Side-chain edits in a minibinder against a bacterial FlgO domain-containing protein

The target was a bacterial FlgO domain-containing protein, with the sequence: MPAWALAAVLLLTAACASPPRESGSAESAPARARDFRSTDLRQPALFVRVVLATPGAFSDRDRSTLPAAYQGALLEGLNARAVLPRDAQLVTEGKLDARVALARAREVGADHAVLVDVQVERGEPIFCREGRRPFRTAAETWAPALQVLRVSDGSTQLALSGGALAMTDLEPDCDDPRASQRRSREETLTESVNRLLRRLLGS

The starting minibinder had the sequence: MSDEELREEILEAYEYFHETNMKNFRHFIEYLQDLREEKEELEENGDDDDEIEEIDREMEKVRRLRARLLRKYRRVTRDYLRELA

The predicted pose of the binder on its target:
């Protein structure tokens, strides 16, 4: 057989080969499982942690009251939407642990474990110009991270980072920086909970 | 809320976040340009090196702040795109 005919046969067999099976198809999991419906979440076990992260920015009163206030607003919003937790824990020490939360959710007969890990920070600057002068002001940011675990199989149904759910007490308005509106802390907390619930339940 | 309605709500939130941040970044660029122009004017006039040095320090502070906020903007954008995938 001529050498060019052997080379042609090898190239044709390589060209007819199926592409390699994709072994890296799971390199990035979607934020929301395809099968997850908000109506599946009826009786969760709720786990809330609130970290007031900026040193010196929060009083002892803030540390003792704000975590409970966030959980309370969240429970009220769940109840208003006919979602009635089987258990609700405010984690004041340590971290939220998905394995521990799932085990507790199973114990109490919940359909899902819902983990809400809130970072509250101060000092993120808003930078705009007023003419040739910089306008800088600090903002308070409430950034809940949300994770939903299905109890029946332990799978993650929803995982949202705090970035996409973040709520600040002052939104930048660089076209008219002095007309920018500042929300109270109570309003910011309430809007943070509302945004989270819209992502979680669609309302 | 349907999956399509939820997706549209997330897109609207991302568009607002994106537009707000792009306006803020434009203001960073314009302020840095103003500082550069002020520095060049002082250099042409042979004015006080202390004032020029102060402008250099302010420009560096603003660049560092912009870099930090740009990294945050990129992270939040990735989170939105992950939601929309």
């Amino acid at each position: 057989m001529p050498a060019w005919a052997l080379a042609a046969v090898l190239l044709l067999t390589a060209a007819c080969a199926s592409p390699p099976r994709e072994s890296g198809s799971a390199e990035s999991a979607p934020a929301r499982a395809r099968d997850f419906r908000s109506t599946d979440l009826r009786q969760p076990a709720l786990f809330v942690r609130v970290v007031l992260a900026t040193p010196g920015a929060f009083s002892d009163r803030d540390r003792s009251t704000l975590p409970a206030a966030y959980q309370g607003a969240l429970l009220e919003g769940l109840n208003a939407r006919a979602v009635l937790p089987r258990d609700a824990q405010l984690v004041t020490e340590g971290k939220l642990d998905a394995r521990v939360a799932l085990a507790r959710a199973r114990e109490v007969g919940a359909d899902h474990a819902v983990l809400v890990d809130v970072q509250v920070e101060r000092g993120e600057p808003i930078f705009c110009r007023e003419g040739r002068r910089p306008f800088r002001t600090a903002a308070e940011t409430w950034a809940p991270a949300l994770q939903v675990l299905r109890v029946s199989d332990g799978s993650t149904q929803l995982a949202l980072s705090g970035g996409a759910l973040a709520m600040t007490d002052l939104e930048p308005d660089c076209d008219d920086p002095r007309a920018s509106q500042r929300r109270s802390r109570e309003e910011t907390l309430t809007e943070s909970v509302n945004r989270l619930l819209r992502r979680l339940l669609g309302s | 809320m349907s999956d399509e309605e939820l997706r549209e709500e997330i897109l609207e939130a991302y568009e607002y976040f994106h537009e707000t941040n792009m306006k803020n970044f434009r203001h960073f660029i314009e302020y840095l340009q103003d500082l550069r122009e002020e520095k060049e004017e002082l250099e042409e006039n042979g004015d006080d090196d202390d004032e020029i040095e102060e402008i250099d320090r302010e420009m560096e502070k603003v660049r560092r702040l912009r870099a930090r906020l740009l990294r945050k903007y990129r992270r939040v954008t990735r989170d939105y795109l992950r939601e929309l995938a």

However plausible they appear, the structures and binding effects described here were computed, not measured.

The first candidate changed phenylalanine 28 to methionine in the binder's first helix and came out ahead of the starting design in the prediction. Both side chains lay against target Phe127, so the contacts did not explain the gain, although flexible methionine may have fitted the ring more comfortably. This candidate became the baseline.

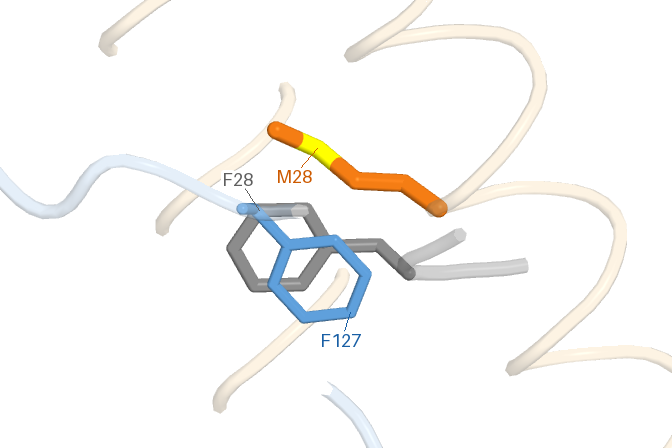
Phenylalanine 28 to methionine, with the old side chain in gray, the new one in orange and target Phe127 in blue. In every panel, a dashed line is a polar contact in that particular model; the text follows the consensus of the predictions, so the two can differ.

Changing aspartate 79 to histidine, in the second helix, was predicted to be severely damaging. Aspartate had formed a hydrogen bond with target Ser161, whereas the edited binder could not be placed reliably on the target. The bulkier ring may have been a poor substitute for a compact hydrogen-bond acceptor, and Asp79 was retained.

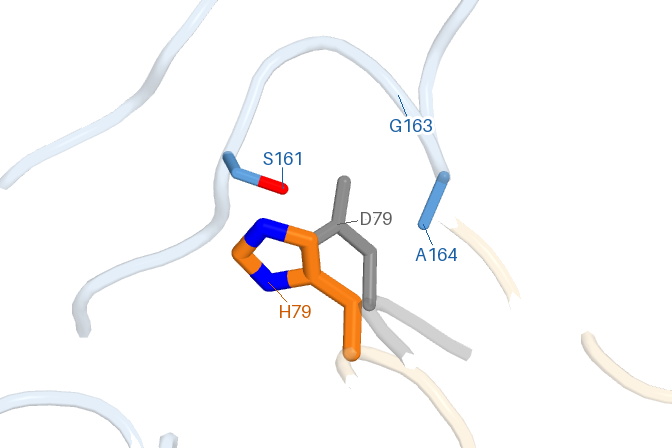
Aspartate 79 to histidine, overlaid on the earlier design's pose, with target Ser161, Gly163 and Ala164.

The next candidate combined tyrosine 31 to aspartate with arginine 74 to isoleucine and came out far behind in the prediction. Binder Tyr31 had rested against target Phe127 and Pro134, which aspartate only grazed, and nearby binder His27 lost contacts with target Cys128 and Arg129. On the second helix, Ile74 reached target Leu12, where arginine had lacked a consistent partner. Lost aromatic packing was a plausible cause, but the edits were not separated, and neither was kept.

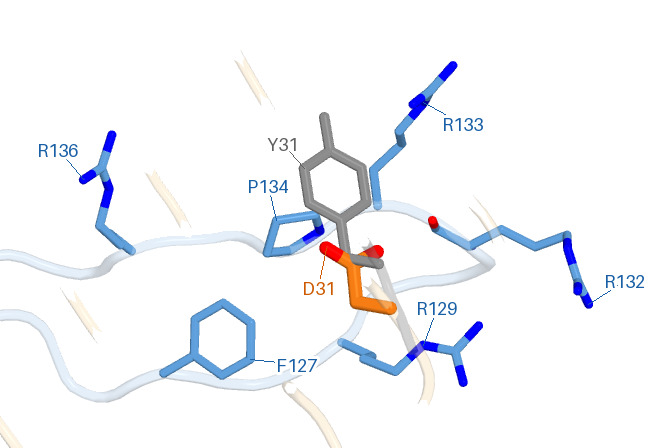
Tyrosine 31 to aspartate, with target Phe127, Arg129, Pro134 and neighbouring arginines.

Alanine 13 to glutamate, in the first helix, was predicted to stabilize the complex. Alanine had scarcely reached target Arg195 and Arg199, while the longer, negatively charged glutamate formed salt bridges with both. This pairing apparently outweighed the loss of a hydrogen bond from binder Asn24 to the backbone of target Phe127. Glu13 joined Met28 in the baseline.

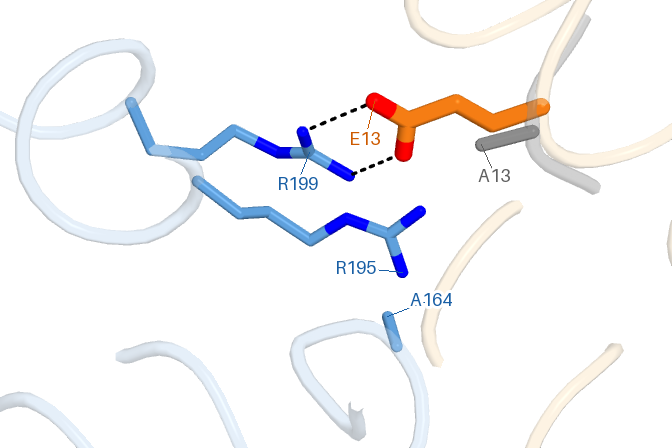
Alanine 13 to glutamate, with target Ala164, Arg195 and Arg199.

Nearer the start of that helix, leucine 6 to glutamate was predicted to destabilize the complex greatly. Leucine had brushed target Arg198; glutamate skimmed target Arg32 and Arg199 without forming a salt bridge, and binder Met1 lost its contact with target Gly202. Such marginal contacts hardly accounted for so large an effect. Leucine, which may have supported the binder's own fold, stayed.

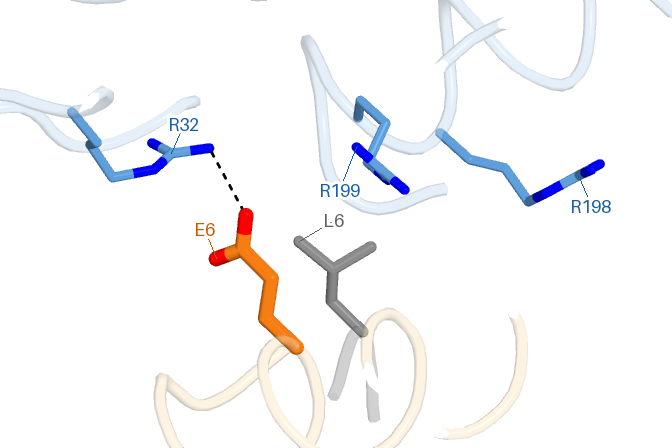
Leucine 6 to glutamate, with target Arg32, Arg198 and Arg199.

The candidate carrying tyrosine 31 to glutamate came out behind the baseline in the prediction and was set aside. Glutamate still lay against target Phe127 and Pro134, as tyrosine had. Since the partners were unchanged, the likely difference was chemical: a broad aromatic ring suits these nonpolar surfaces better than a carboxylate, which is costly to remove from water.

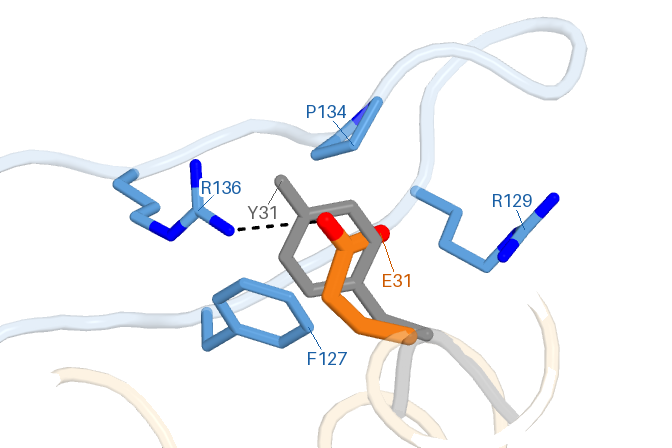
Tyrosine 31 to glutamate, with the old binder overlaid on the new pose beside target Phe127, Arg129, Pro134 and Arg136.

Tyrosine 16 to lysine and asparagine 24 to methionine, made together in the first helix, were predicted to be highly damaging. In the baseline, Tyr16 had hydrogen-bonded to target Glu171, and Asn24 had lightly touched target Ile126, Phe127, Cys128 and Cys174. No dependable bound arrangement emerged for the candidate, so this comparison alone could not assign the penalty to either edit. The baseline was unchanged.

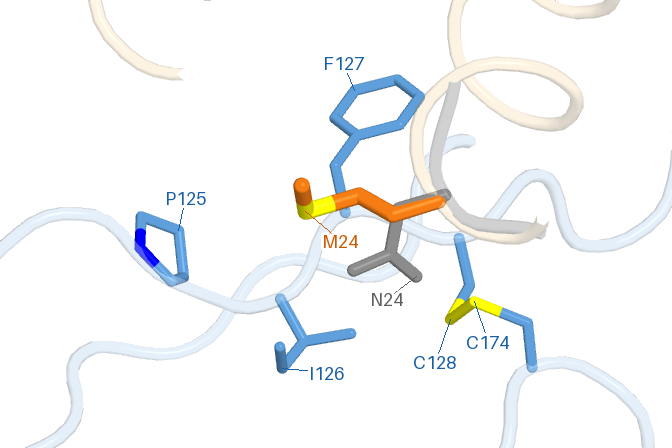
Asparagine 24 to methionine, overlaid on the earlier design's pose, with target Pro125, Ile126, Phe127, Cys128 and Cys174.

Pairing isoleucine 10 to glutamine with lysine 23 to arginine put the next candidate far behind in the prediction. Binder Ile10 had leaned on target Arg199, and binder Lys23 had formed salt bridges with target Asp173 and Asp175. The candidate's position on the target was too uncertain to reveal new contacts. Glutamine's polarity or arginine's different shape could each have been responsible, and both edits were dropped.

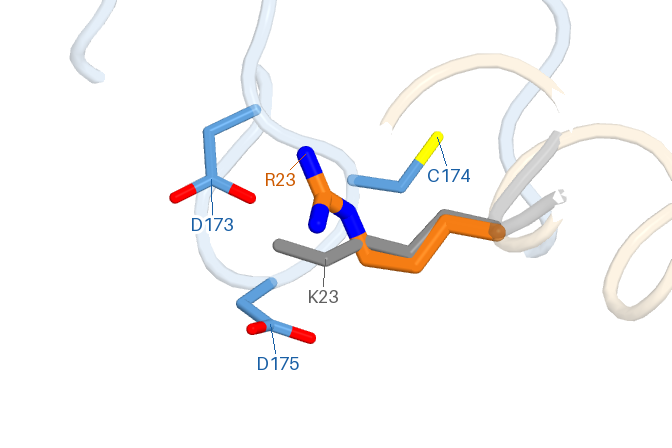
Lysine 23 to arginine, overlaid on the earlier design's pose, with target Asp173, Cys174 and Asp175.

Isoleucine 10 to alanine was predicted to destabilize the complex. The small methyl group barely reached target Arg199, suggesting that isoleucine's nonpolar bulk had been useful against the long arginine side chain. Contacts also shifted elsewhere: binder Asp3 gained a salt bridge with target Arg32, for example, while binder Arg82 lost its hold on target Ala29 and Ala31. Ile10 remained in the baseline.

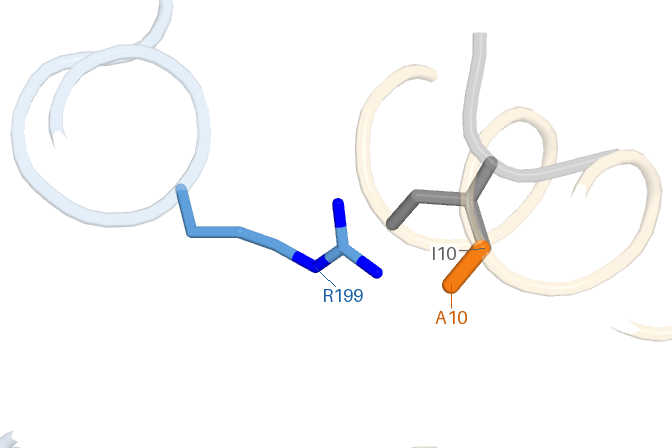
Isoleucine 10 to alanine, with target Arg199.

A candidate with both glutamate 13 to tyrosine and lysine 23 to tyrosine came out far behind in the prediction. These edits removed the charges that had paired binder Glu13 with target Arg195 and Arg199, and binder Lys23 with target Asp173 and Asp175. The modelled placement was unreliable, so lost charge pairing remained an inference, with each edit's share unknown. Neither was carried forward.

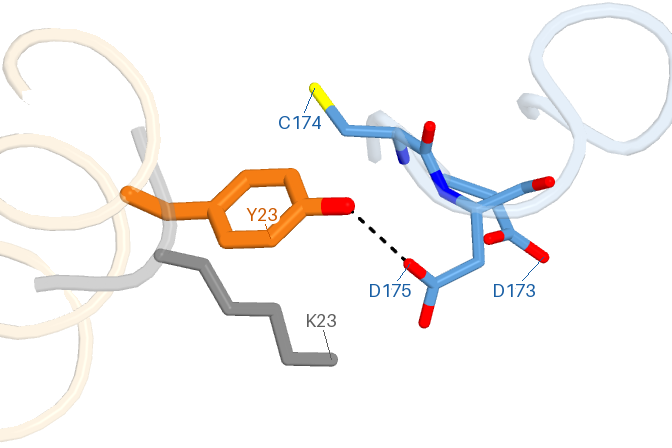
Lysine 23 to tyrosine, with target Asp173, Cys174 and Asp175.

Further along the first helix, glutamate 30 to asparagine was predicted to be damaging. Glutamate had both lain against target Arg129 and formed a salt bridge with it. The shorter, neutral asparagine preserved only the packing, which implied that the charge mattered here. Glu30 was kept.

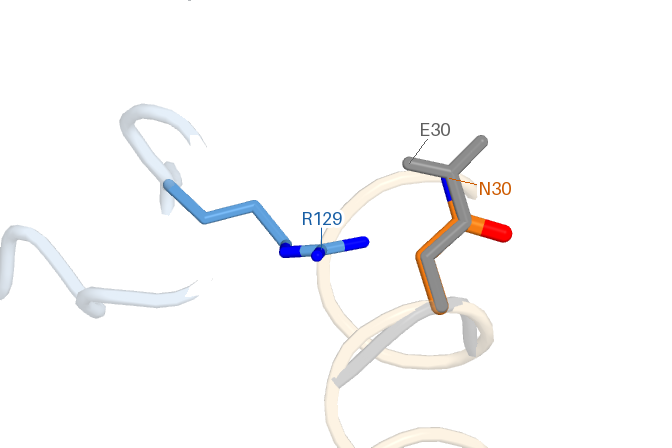
Glutamate 30 to asparagine, with the old binder overlaid on the new pose beside target Arg129.

Together, tyrosine 31 to aspartate and aspartate 34 to tryptophan were predicted to destabilize the complex severely. Binder position 31 exchanged its packing against target Phe127 and Pro134 for contact and a salt bridge with target Arg129. Position 34 lost its own salt bridge to that arginine, with tryptophan instead resting against target Arg129 and Arg132. Binder His27 gained a hydrogen bond to target Asp175 but lost contacts with target Cys128 and Arg129. The result agreed with the earlier replacements of Tyr31, although tryptophan may have contributed, and the baseline stood.

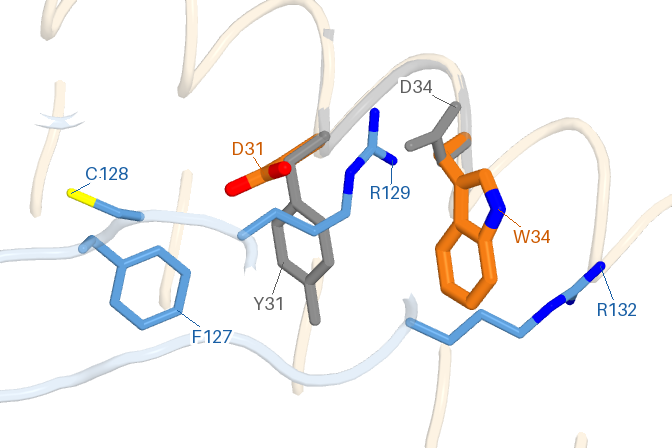
Tyrosine 31 to aspartate and aspartate 34 to tryptophan, with the old binder overlaid on the new pose beside target Phe127, Cys128, Arg129 and Arg132.

Tyrosine 16 to lysine and asparagine 24 to glutamine, made together, were predicted to be advantageous. Binder Lys16 had no consistent partner in place of tyrosine's hydrogen bond to target Glu171. Binder Gln24, however, hydrogen-bonded to the backbone of target Phe127 and settled against that residue and target Cys174, which asparagine had only grazed. Binder Arg26 also gained a salt bridge with target Asp175.

This candidate differed from the earlier one carrying Lys16 only in having glutamine rather than methionine at position 24, so that difference accounted for their opposite outcomes. Glutamine probably combined greater reach than asparagine with an amide that methionine lacks. The effect of Lys16 itself remained unknown, and both edits entered the baseline.

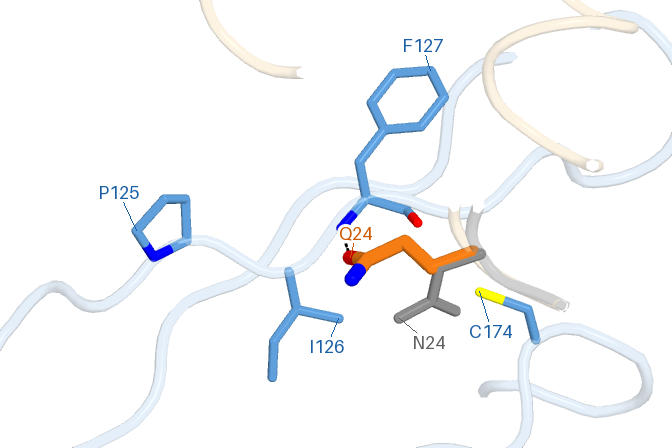
Asparagine 24 to glutamine, with the old binder overlaid on the new pose beside target Pro125, Ile126, Phe127 and Cys174.

In the second helix, valine 76 to lysine was predicted to be tolerated, leaving the candidate about level with the baseline. Both side chains touched target Gly163, perhaps because lysine's hydrocarbon stem could stand in for valine. Binder Asp79 gained a hydrogen bond to target Ser161, while binder Tyr80 lost one to the backbone of target Ala164. The edit was not adopted.

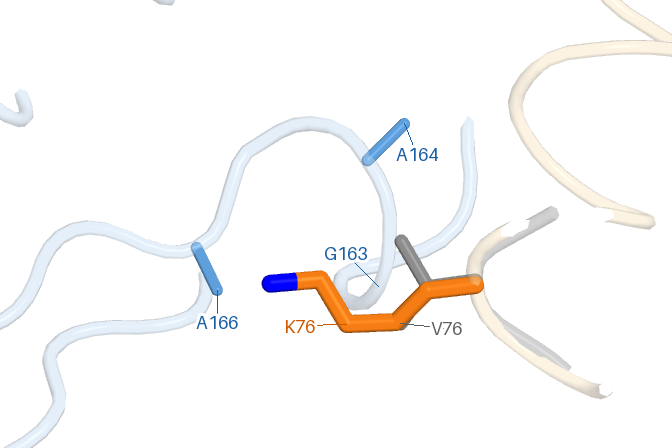
Valine 76 to lysine, with target Gly163, Ala164 and Ala166.

One helical turn away, lysine 72 to serine came out behind in the prediction. Lysine had lain along target Glu124 and formed a salt bridge with it, whereas serine made no lasting target contact. Binder Gln24 also lost its packing against target Phe127, though binder Arg82 gained a hydrogen bond to the backbone of target Pro30. Serine seemingly lacked the reach and charge for this site, and Lys72 stayed.

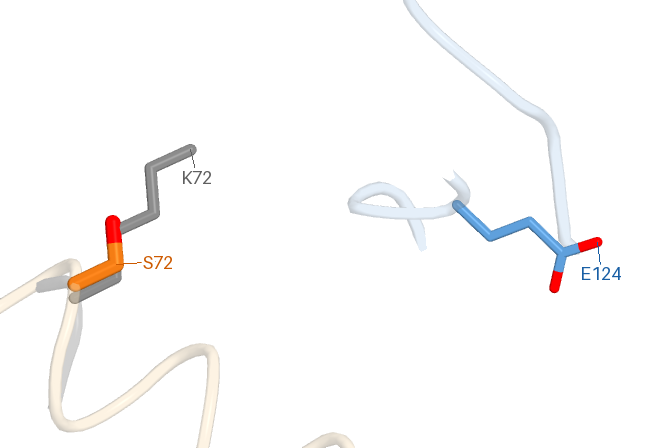
Lysine 72 to serine, with target Glu124.

The best design overall carried alanine 13 to glutamate, tyrosine 16 to lysine, asparagine 24 to glutamine and phenylalanine 28 to methionine. It came out far ahead of the starting design in the prediction, with a confidently modelled interface.

Its sequence was: MSDEELREEILEEYEKFHETNMKQFRHMIEYLQDLREEKEELEENGDDDDEIEEIDREMEKVRRLRARLLRKYRRVTRDYLRELA

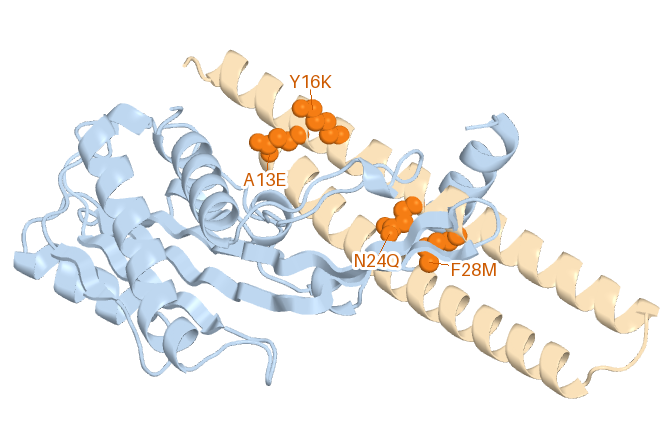
The whole final complex, with the target in pale blue, the binder in pale orange and the side chains that differ from the start as orange spheres.

Taken together, the predictions favored a binder that combined packing around target Phe127 with matched charges on the surrounding surface. Around that ring, they preferred methionine at binder position 28, aromatic tyrosine at 31, and glutamine at 24, whose amide could reach the target backbone. They favored acidic side chains at 13, facing target Arg195 and Arg199, and at 30, facing target Arg129, along with lysine at 72 opposite target Glu124. Nonpolar bulk was preferred at binder positions 6 and 10, and aspartate over histidine at 79. Binder Lys23 and Asp34 also supplied salt bridges, although each was only ever changed alongside another residue.

The predictions argued against acidic replacements for binder Tyr31 or Leu6, methionine at 24 in the presence of Lys16, and shorter side chains at 10, 30 or 72. Even among the target's many arginines, an added negative charge was favored only where it formed salt bridges without displacing a large nonpolar or aromatic side chain.